User: The target is an N-acetyltransferase domain-containing protein: MLHERLLQEYDIPHLKRIDRREVIHELYRLQDGHLLCYPQHEVVTGWPPGEAEQDARLLLACHRRGGWLYGAFDEERLVAAAVVDCLVIHNAGLHLRQLKFLHVSHDYRGRGLGQRLFGLAAEQARRLGGEGLYVSATPSRHTVDFYRRLGCELLLAPDPELYRLEPEDIHLYLRLA
The starting design is a 64-residue minibinder: MSLYRRFFSTLKYEQRRQLRRYARMLRESGGSEEVIERIRQFLRDLGASEEEIDELMEEILAAL

Co-folded model of the target and the binder:
Amino acid sequence: MLHERLLQEYDIPHLKRIDRREVIHELYRLQDGHLLCYPQHEVVTGWPPGEAEQDARLLLACHRRGGWLYGAFDEERLVAAAVVDCLVIHNAGLHLRQLKFLHVSHDYRGRGLGQRLFGLAAEQARRLGGEGLYVSATPSRHTVDFYRRLGCELLLAPDPELYRLEPEDIHLYLRLA
Amino acid sequence: MSLYRRFFSTLKYEQRRQLRRYARMLRESGGSEEVIERIRQFLRDLGASEEEIDELMEEILAAL
């Protein structure tokens, strides 16, 4: 049985324990306003070496400015997390909050946990006064289809800073009712 | 075409993403030797020769 709670600063170093293993079979790319899907087989074996400290610093800064960090635990093991930033991104005529992090450990996928955490993140964006969520999604078919199935739409003019950081991501948004 | 552009075009998505992140780490650290060695090892694991690695690192550092 999973236990869910807000994360504290001492939880942030444990986010790397979330097992992000994945087999990519297809990728999307944006071309002339359309998503094109193409085959590319690639195995993601874990978190990139040496990036845990940089990611932890960015998430710690997010937490300290009032961001929402939420986790699911199997006993004391962090197995999934979602992060919503409190900073406003203006795009698509909306005041958006970024979903900075959404990961579910490999063995805990397929149980609706990702959809549940996304829903809680959307509620948090609304509580922050946001009109939507901004998602910079890795371009795997699985990931992009997940967000689109949950109602996210393609951003044709992504945030310039986020685009420079991840030019191959598919930038999406969710409009909140 | 530079060696960097040719090399980058041969990579798969996760390898390209990782190299972009390493370049950011290098810039943020002001050219840290620790980060340089991590990038060199990453390039070695991808099969680059020491000569290729030297040339790639020169281009990466020049772009800081």
How does it sit?

Reply: The structures are computed, and every call on whether a change strengthens, weakens or maintains binding comes from calculation rather than experiment. The binder lies on the target mainly through its second helix. Binder residues 12 to 14 form backbone hydrogen bonds with the target's Q40–E42 strand, and Y13 rests against target L27, P139 and E168. Further along, binder arginines pair with the target's acidic E51, D55, E166 and E168.

User: What does R16→T + Q18→F + R20→D do?

Reply: Binder R16 forms a salt bridge with target E168, Q18 leans on P48, and R20 lies against P167 while pairing with E166 and E168. The variant is far less likely to bind, by the model, and has no reliable placement. Removing two positive charges and adding a negative one beside an acidic loop is a plausible cause, though the substitutions cannot be separated.

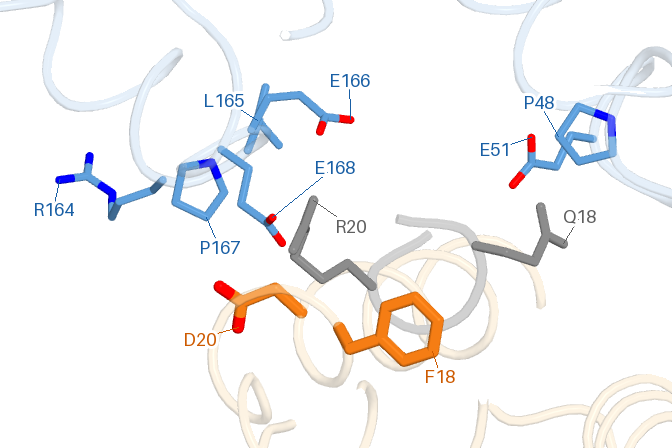
Q18→F and R20→D overlaid on the earlier pose near target P48 and E166–E168, with old side chains gray, new ones orange and target residues blue. These views use one predicted model apiece and draw its polar contacts as dashes; the discussion ignores those that don't recur across predictions.

User: What about K12→L + A23→V + E28→Q?

Reply: Binder K12 lies against target Q40 and E42 and hydrogen-bonds to the H41 backbone. A23 has no consistent contact, and E28 grazes target Q54. Together the substitutions are predicted to boost binding, and this becomes the current lead. L12 keeps the packing without the H41 bond, Q28 hydrogen-bonds to Q54, and V23 stays off the target. Binder Q15, M25 and R38 also gain contacts with E42, Q54 and P49, respectively. Leucine may suit the strand's surface, but no single substitution can claim the gain.

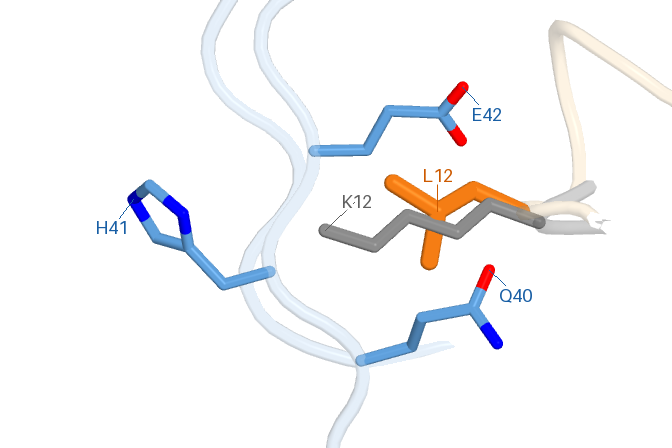
K12→L beside target Q40, H41 and E42.

User: And L12→G + R16→I + R21→Q?

Reply: Binder L12 covers target Q40 and E42, R16 pairs with E168, and R21 with E51, D55 and E166. This set is predicted to diminish binding sharply, leaving no dependable pose. Glycine has no side chain to pack and neither arginine replacement is charged, so several losses may add up.

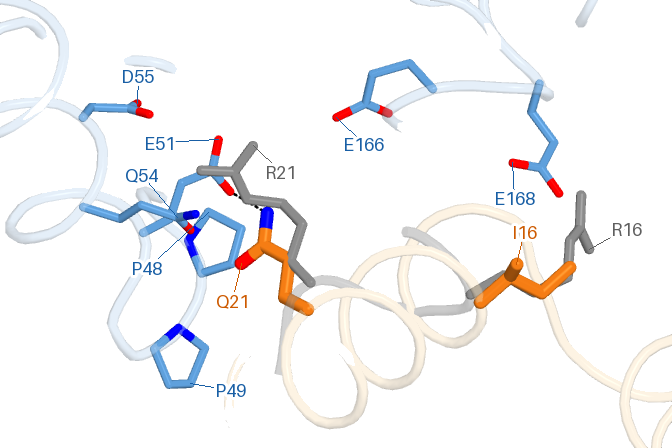
R21→Q and R16→I with target E51, D55, E166 and E168.

User: How does L12→F + R16→K + R17→H fare?

Reply: Binder L12 and R16 make the contacts just described, while R17 pairs with target E51 and sits near the target's own positive R20. By the model, the variant is much less likely to bind, and its position is uncertain. Lysine keeps the charge at 16, but that is not enough here. Its shorter reach, phenylalanine's bulk or histidine's mostly neutral ring could each be responsible.

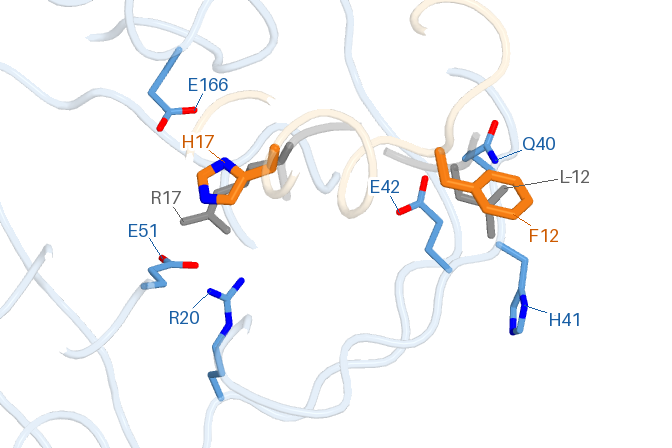
L12→F and R17→H near target Q40, E42, R20 and E51.

User: What happens with R38→I?

Reply: R38, in the binder's third helix, rests on target P49 and hydrogen-bonds to its backbone. The substitution is predicted to boost binding and is carried into the current lead. I38 only brushes P49, and binder M25 gains contact with G50, while binder L12 and Y13 lose their contacts with Q40 and E14 loses a salt bridge to target R20. These shifts do not clearly explain the gain.

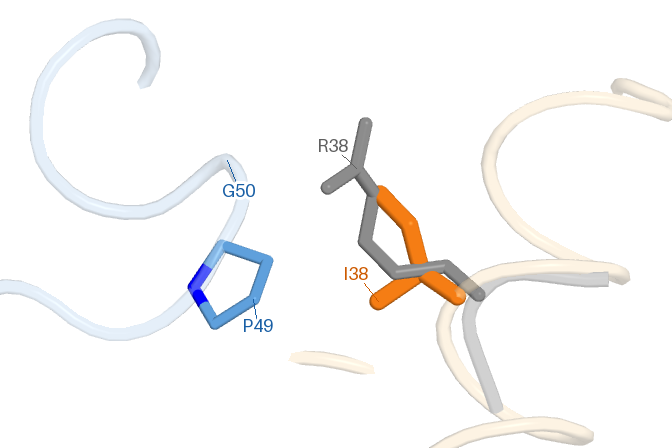
R38→I next to target P49 and G50.

User: And F8→Y?

Reply: F8, in the binder's first helix, has no lasting contact with the target. Predicted binding is essentially unchanged, so the current lead stays. Y8 just reaches target E168, and binder L12 and Y13 regain Q40. The added hydroxyl seems too peripheral to matter.

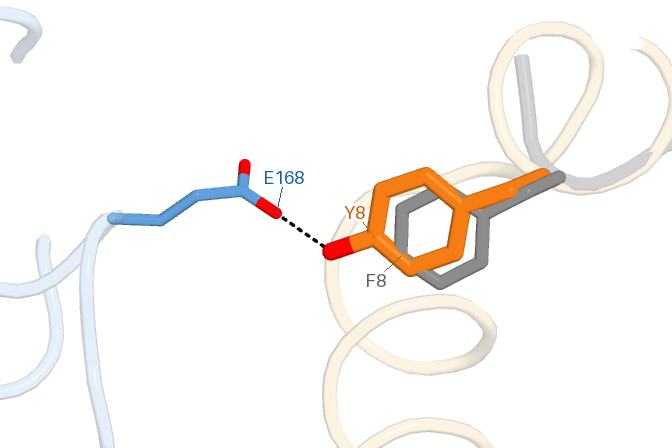
F8→Y near target E168.

User: What of E14→N + Q18→S + R20→E?

Reply: Binder E14 bonds to target E42 through its backbone and touches V44, Q18 meets P48, and R20 pairs with E166 and E168. The variant is far less likely to bind, by the model, with no trustworthy arrangement. An acid at binder position 20 again faces two glutamates, so repulsion is a reasonable suspect, though not an isolated one.

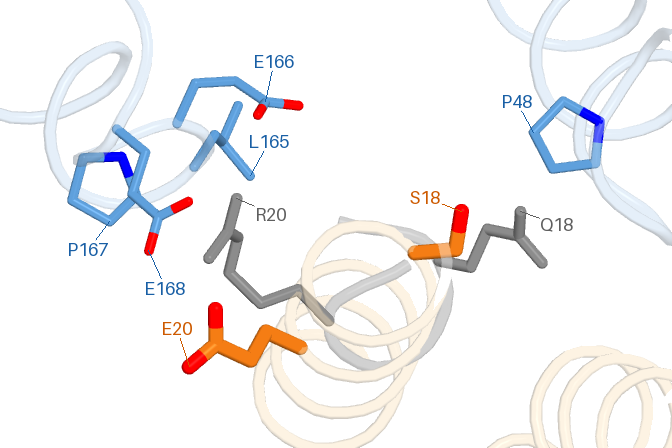
R20→E and Q18→S with target P48 and E166–E168.

User: How about Y13→F + E14→L + Y22→I?

Reply: Binder Y13 nestles against target L27, P139 and E168. Both it and E14 make backbone bonds to E42, E14 touches V44, and Y22 skims P48 and P49. The combination is predicted to diminish binding greatly, and no convincing pose emerges. The lost hydroxyl at 13 or the branched replacements might disturb the fit, but the contacts do not say which.

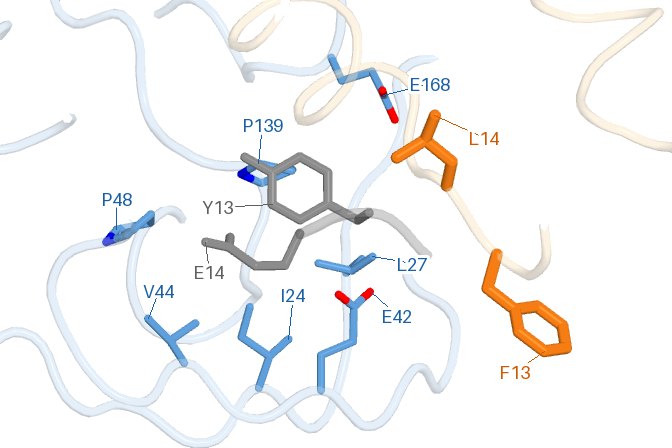
Y13→F and E14→L laid onto the earlier pose near target L27, E42, V44 and P139.

User: And L3→A + E14→A + Q28→E?

Reply: Binder L3 makes no regular target contact, E14 holds E42 and V44, and Q28 hydrogen-bonds to Q54. By the model, this variant is about as likely to bind as the current lead, which is kept. A3 remains out of contact, A14 retains the backbone bond and packs against E42, and E28 still bonds to Q54. Position 14 apparently can work without its acid, since a backbone bond does not require one.

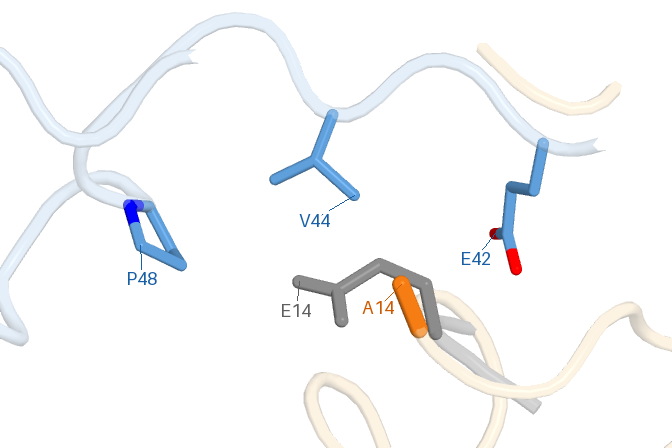
E14→A beside target E42 and V44.

User: What does E14→S + R21→N + R24→Y do?

Reply: Besides binder E14's strand contacts, R21 pairs with target E51 and D55, and R24 pairs with E166 while gripping L165 by packing and a backbone bond. The set is predicted to diminish binding. S14 keeps the backbone bond and adds another hydrogen bond to E42, N21 scarcely reaches E51, and Y24 retains only the packing. Binder R20 also loses E166, and Q28 loses Q54. A looser hold on the target's L165–E166 loop may contribute.

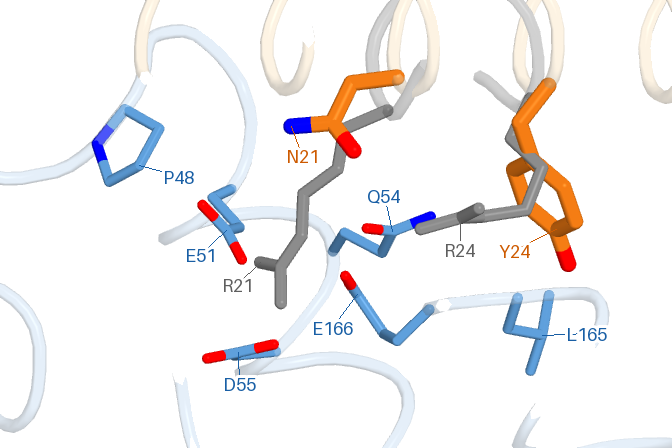
R21→N and R24→Y with target E51, D55, L165 and E166.

User: And Q18→D?

Reply: Binder Q18 rests against target P48. With aspartate there, the design is less likely to bind, by the model. D18 still touches P48 but puts a negative charge near target E51, and binder R21 loses its salt bridge to D55. Repulsion probably outweighs the new pairing of binder E14 with target R20.

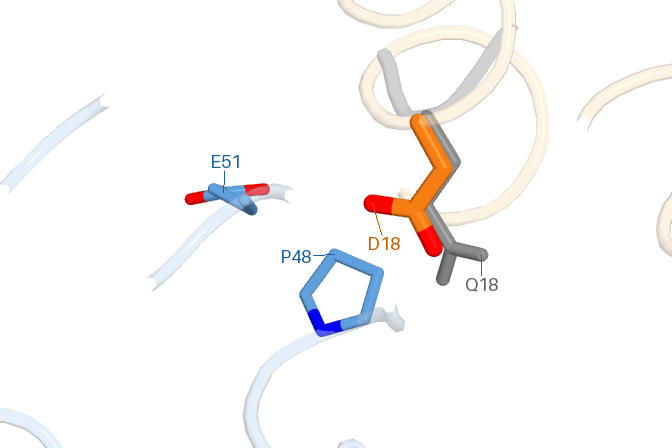
Q18→D near target P48 and E51.

User: What about R21→N + Y22→F + D45→N?

Reply: Binder R21 pairs with target E51 and D55, Y22 lightly touches P48 and P49, and D45 has no stable contact. This variant is more likely to bind, by the model, and becomes the current lead. N21 hydrogen-bonds to Q54, F22 settles against both prolines, and N45 stays off the target. Binder L12 and Y13 recover Q40, while R24 loses E166 and Q28 loses Q54. A nonpolar ring suits proline surfaces, which may help, though the credit is shared. Since N21 appears in both a weaker and a stronger variant, its effect cannot be read alone.

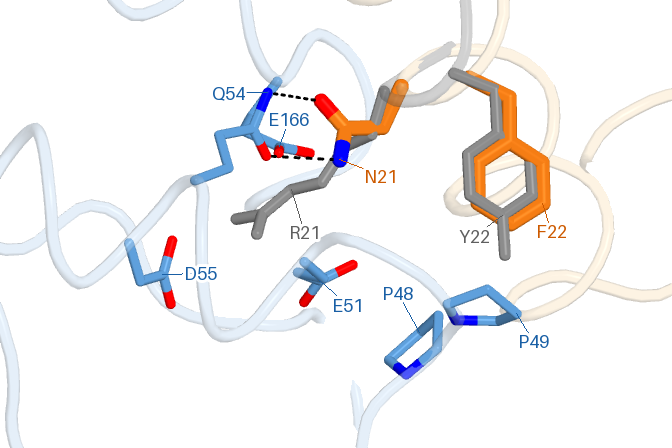
R21→N and Y22→F with target P48, P49, E51 and Q54.

User: How does F22→W compare?

Reply: Binder F22 spans target P48 and P49. Predicted binding holds about level, and F22 stays. W22 packs against P49 and hydrogen-bonds to its backbone but gives up P48, while binder M25 loses E51. The trade appears to be even.

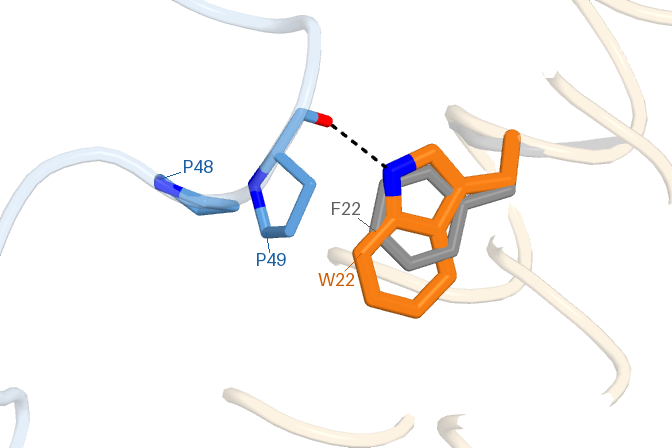
F22→W beside target P48 and P49.

User: And R17→Q?

Reply: Binder R17 forms a salt bridge with target E51, close to the like-charged target R20. The substitution is predicted to diminish binding severely, and the complex has no reliable pose. As this is a lone change, it points directly to R17. The attraction to E51 seems to outweigh the nearby repulsion, perhaps especially now that binder position 21 is neutral.

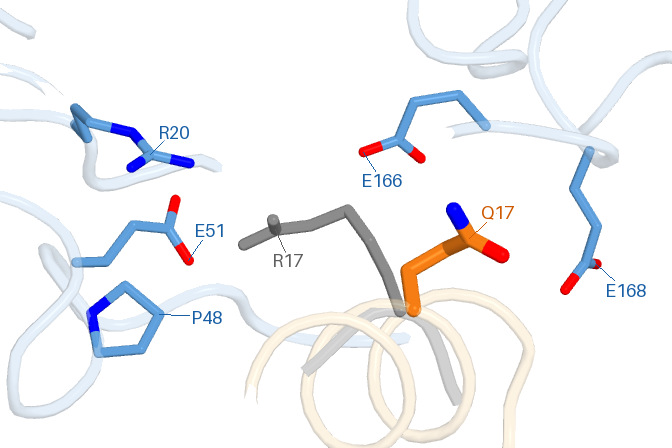
R17→Q overlaid on the earlier pose near target R20 and E51.

User: What happens with R20→Q + F22→Y + R24→W?

Reply: Binder R20 touches target P167 and pairs with E168, F22 covers the two prolines, and R24 holds L165. By the model, the variant is much less likely to bind, and its placement is unresolved. Tyrosine at 22 is tolerated in earlier designs, so losing the two arginines is the likelier cause.

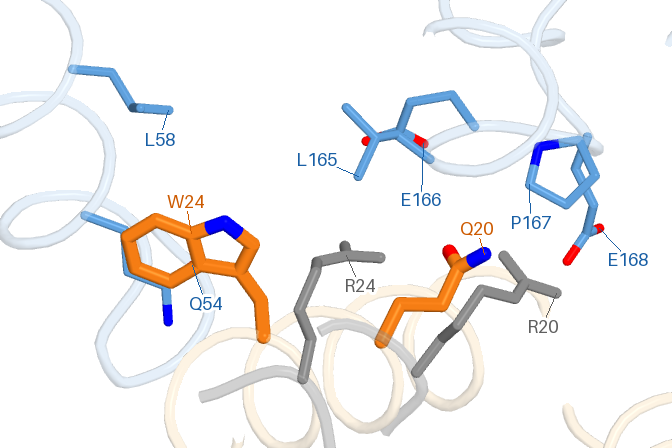
R20→Q and R24→W along target L165–E168.

User: And L12→V + Y13→N + E14→L?

Reply: These binder residues line the target's Q40–V44 strand, with Y13 also against L27, P139 and E168. Changing them together is predicted to diminish binding drastically, with no credible pose. Asparagine cannot supply the ring's packing surface, which may unseat this segment, though the other substitutions could contribute.

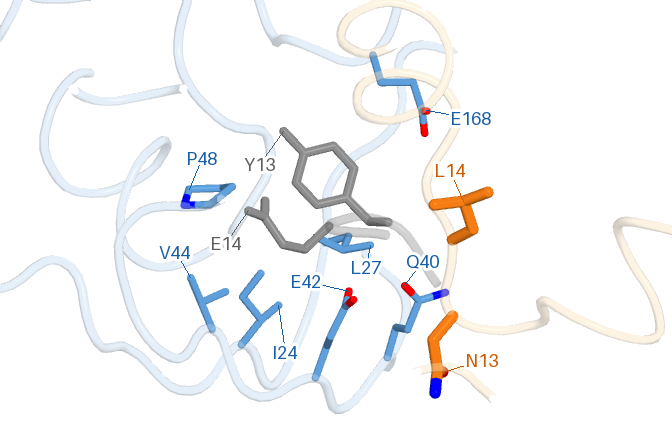
Y13→N and E14→L laid onto the earlier pose near target L27, Q40, E42 and V44.

User: Which design comes out best?

Reply: The best carries K12→L + R21→N + Y22→F + A23→V + E28→Q + R38→I + D45→N. By the model, it is far more likely to bind than the start, and its interface is confidently predicted.
Its sequence is: MSLYRRFFSTLLYEQRRQLRNFVRMLRQSGGSEEVIEIIRQFLRNLGASEEEIDELMEEILAAL

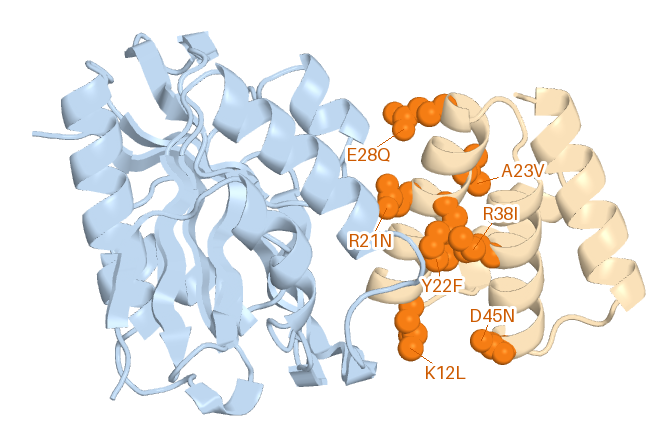
The final complex, with the target pale blue, the binder pale orange and side chains that differ from the start as orange spheres.

User: What does this target want from a binder?

Reply: The predictions favor a binder whose residues 12 to 15 sit along the target's Q40–E42 strand, held by backbone hydrogen bonds, with leucine at 12 and tyrosine at 13 for packing. Position 14 tolerates alanine, although both variants with leucine there fare badly.

They also favor arginines facing the target's acids: binder R17 toward E51, and R16 and R20 toward E168, with R24 holding L165. Only R17 is tested alone, but every variant replacing one of the others is predicted to bind less well. Position 21 can be neutral, with asparagine reaching Q54.

Around the target's P48–G50 loop, the predictions favor phenylalanine or tryptophan at binder position 22, with M25 alongside and isoleucine rather than arginine at 38. They argue against negative charge at binder position 18, probably also at 20, and against removing R17 or the ring at 13.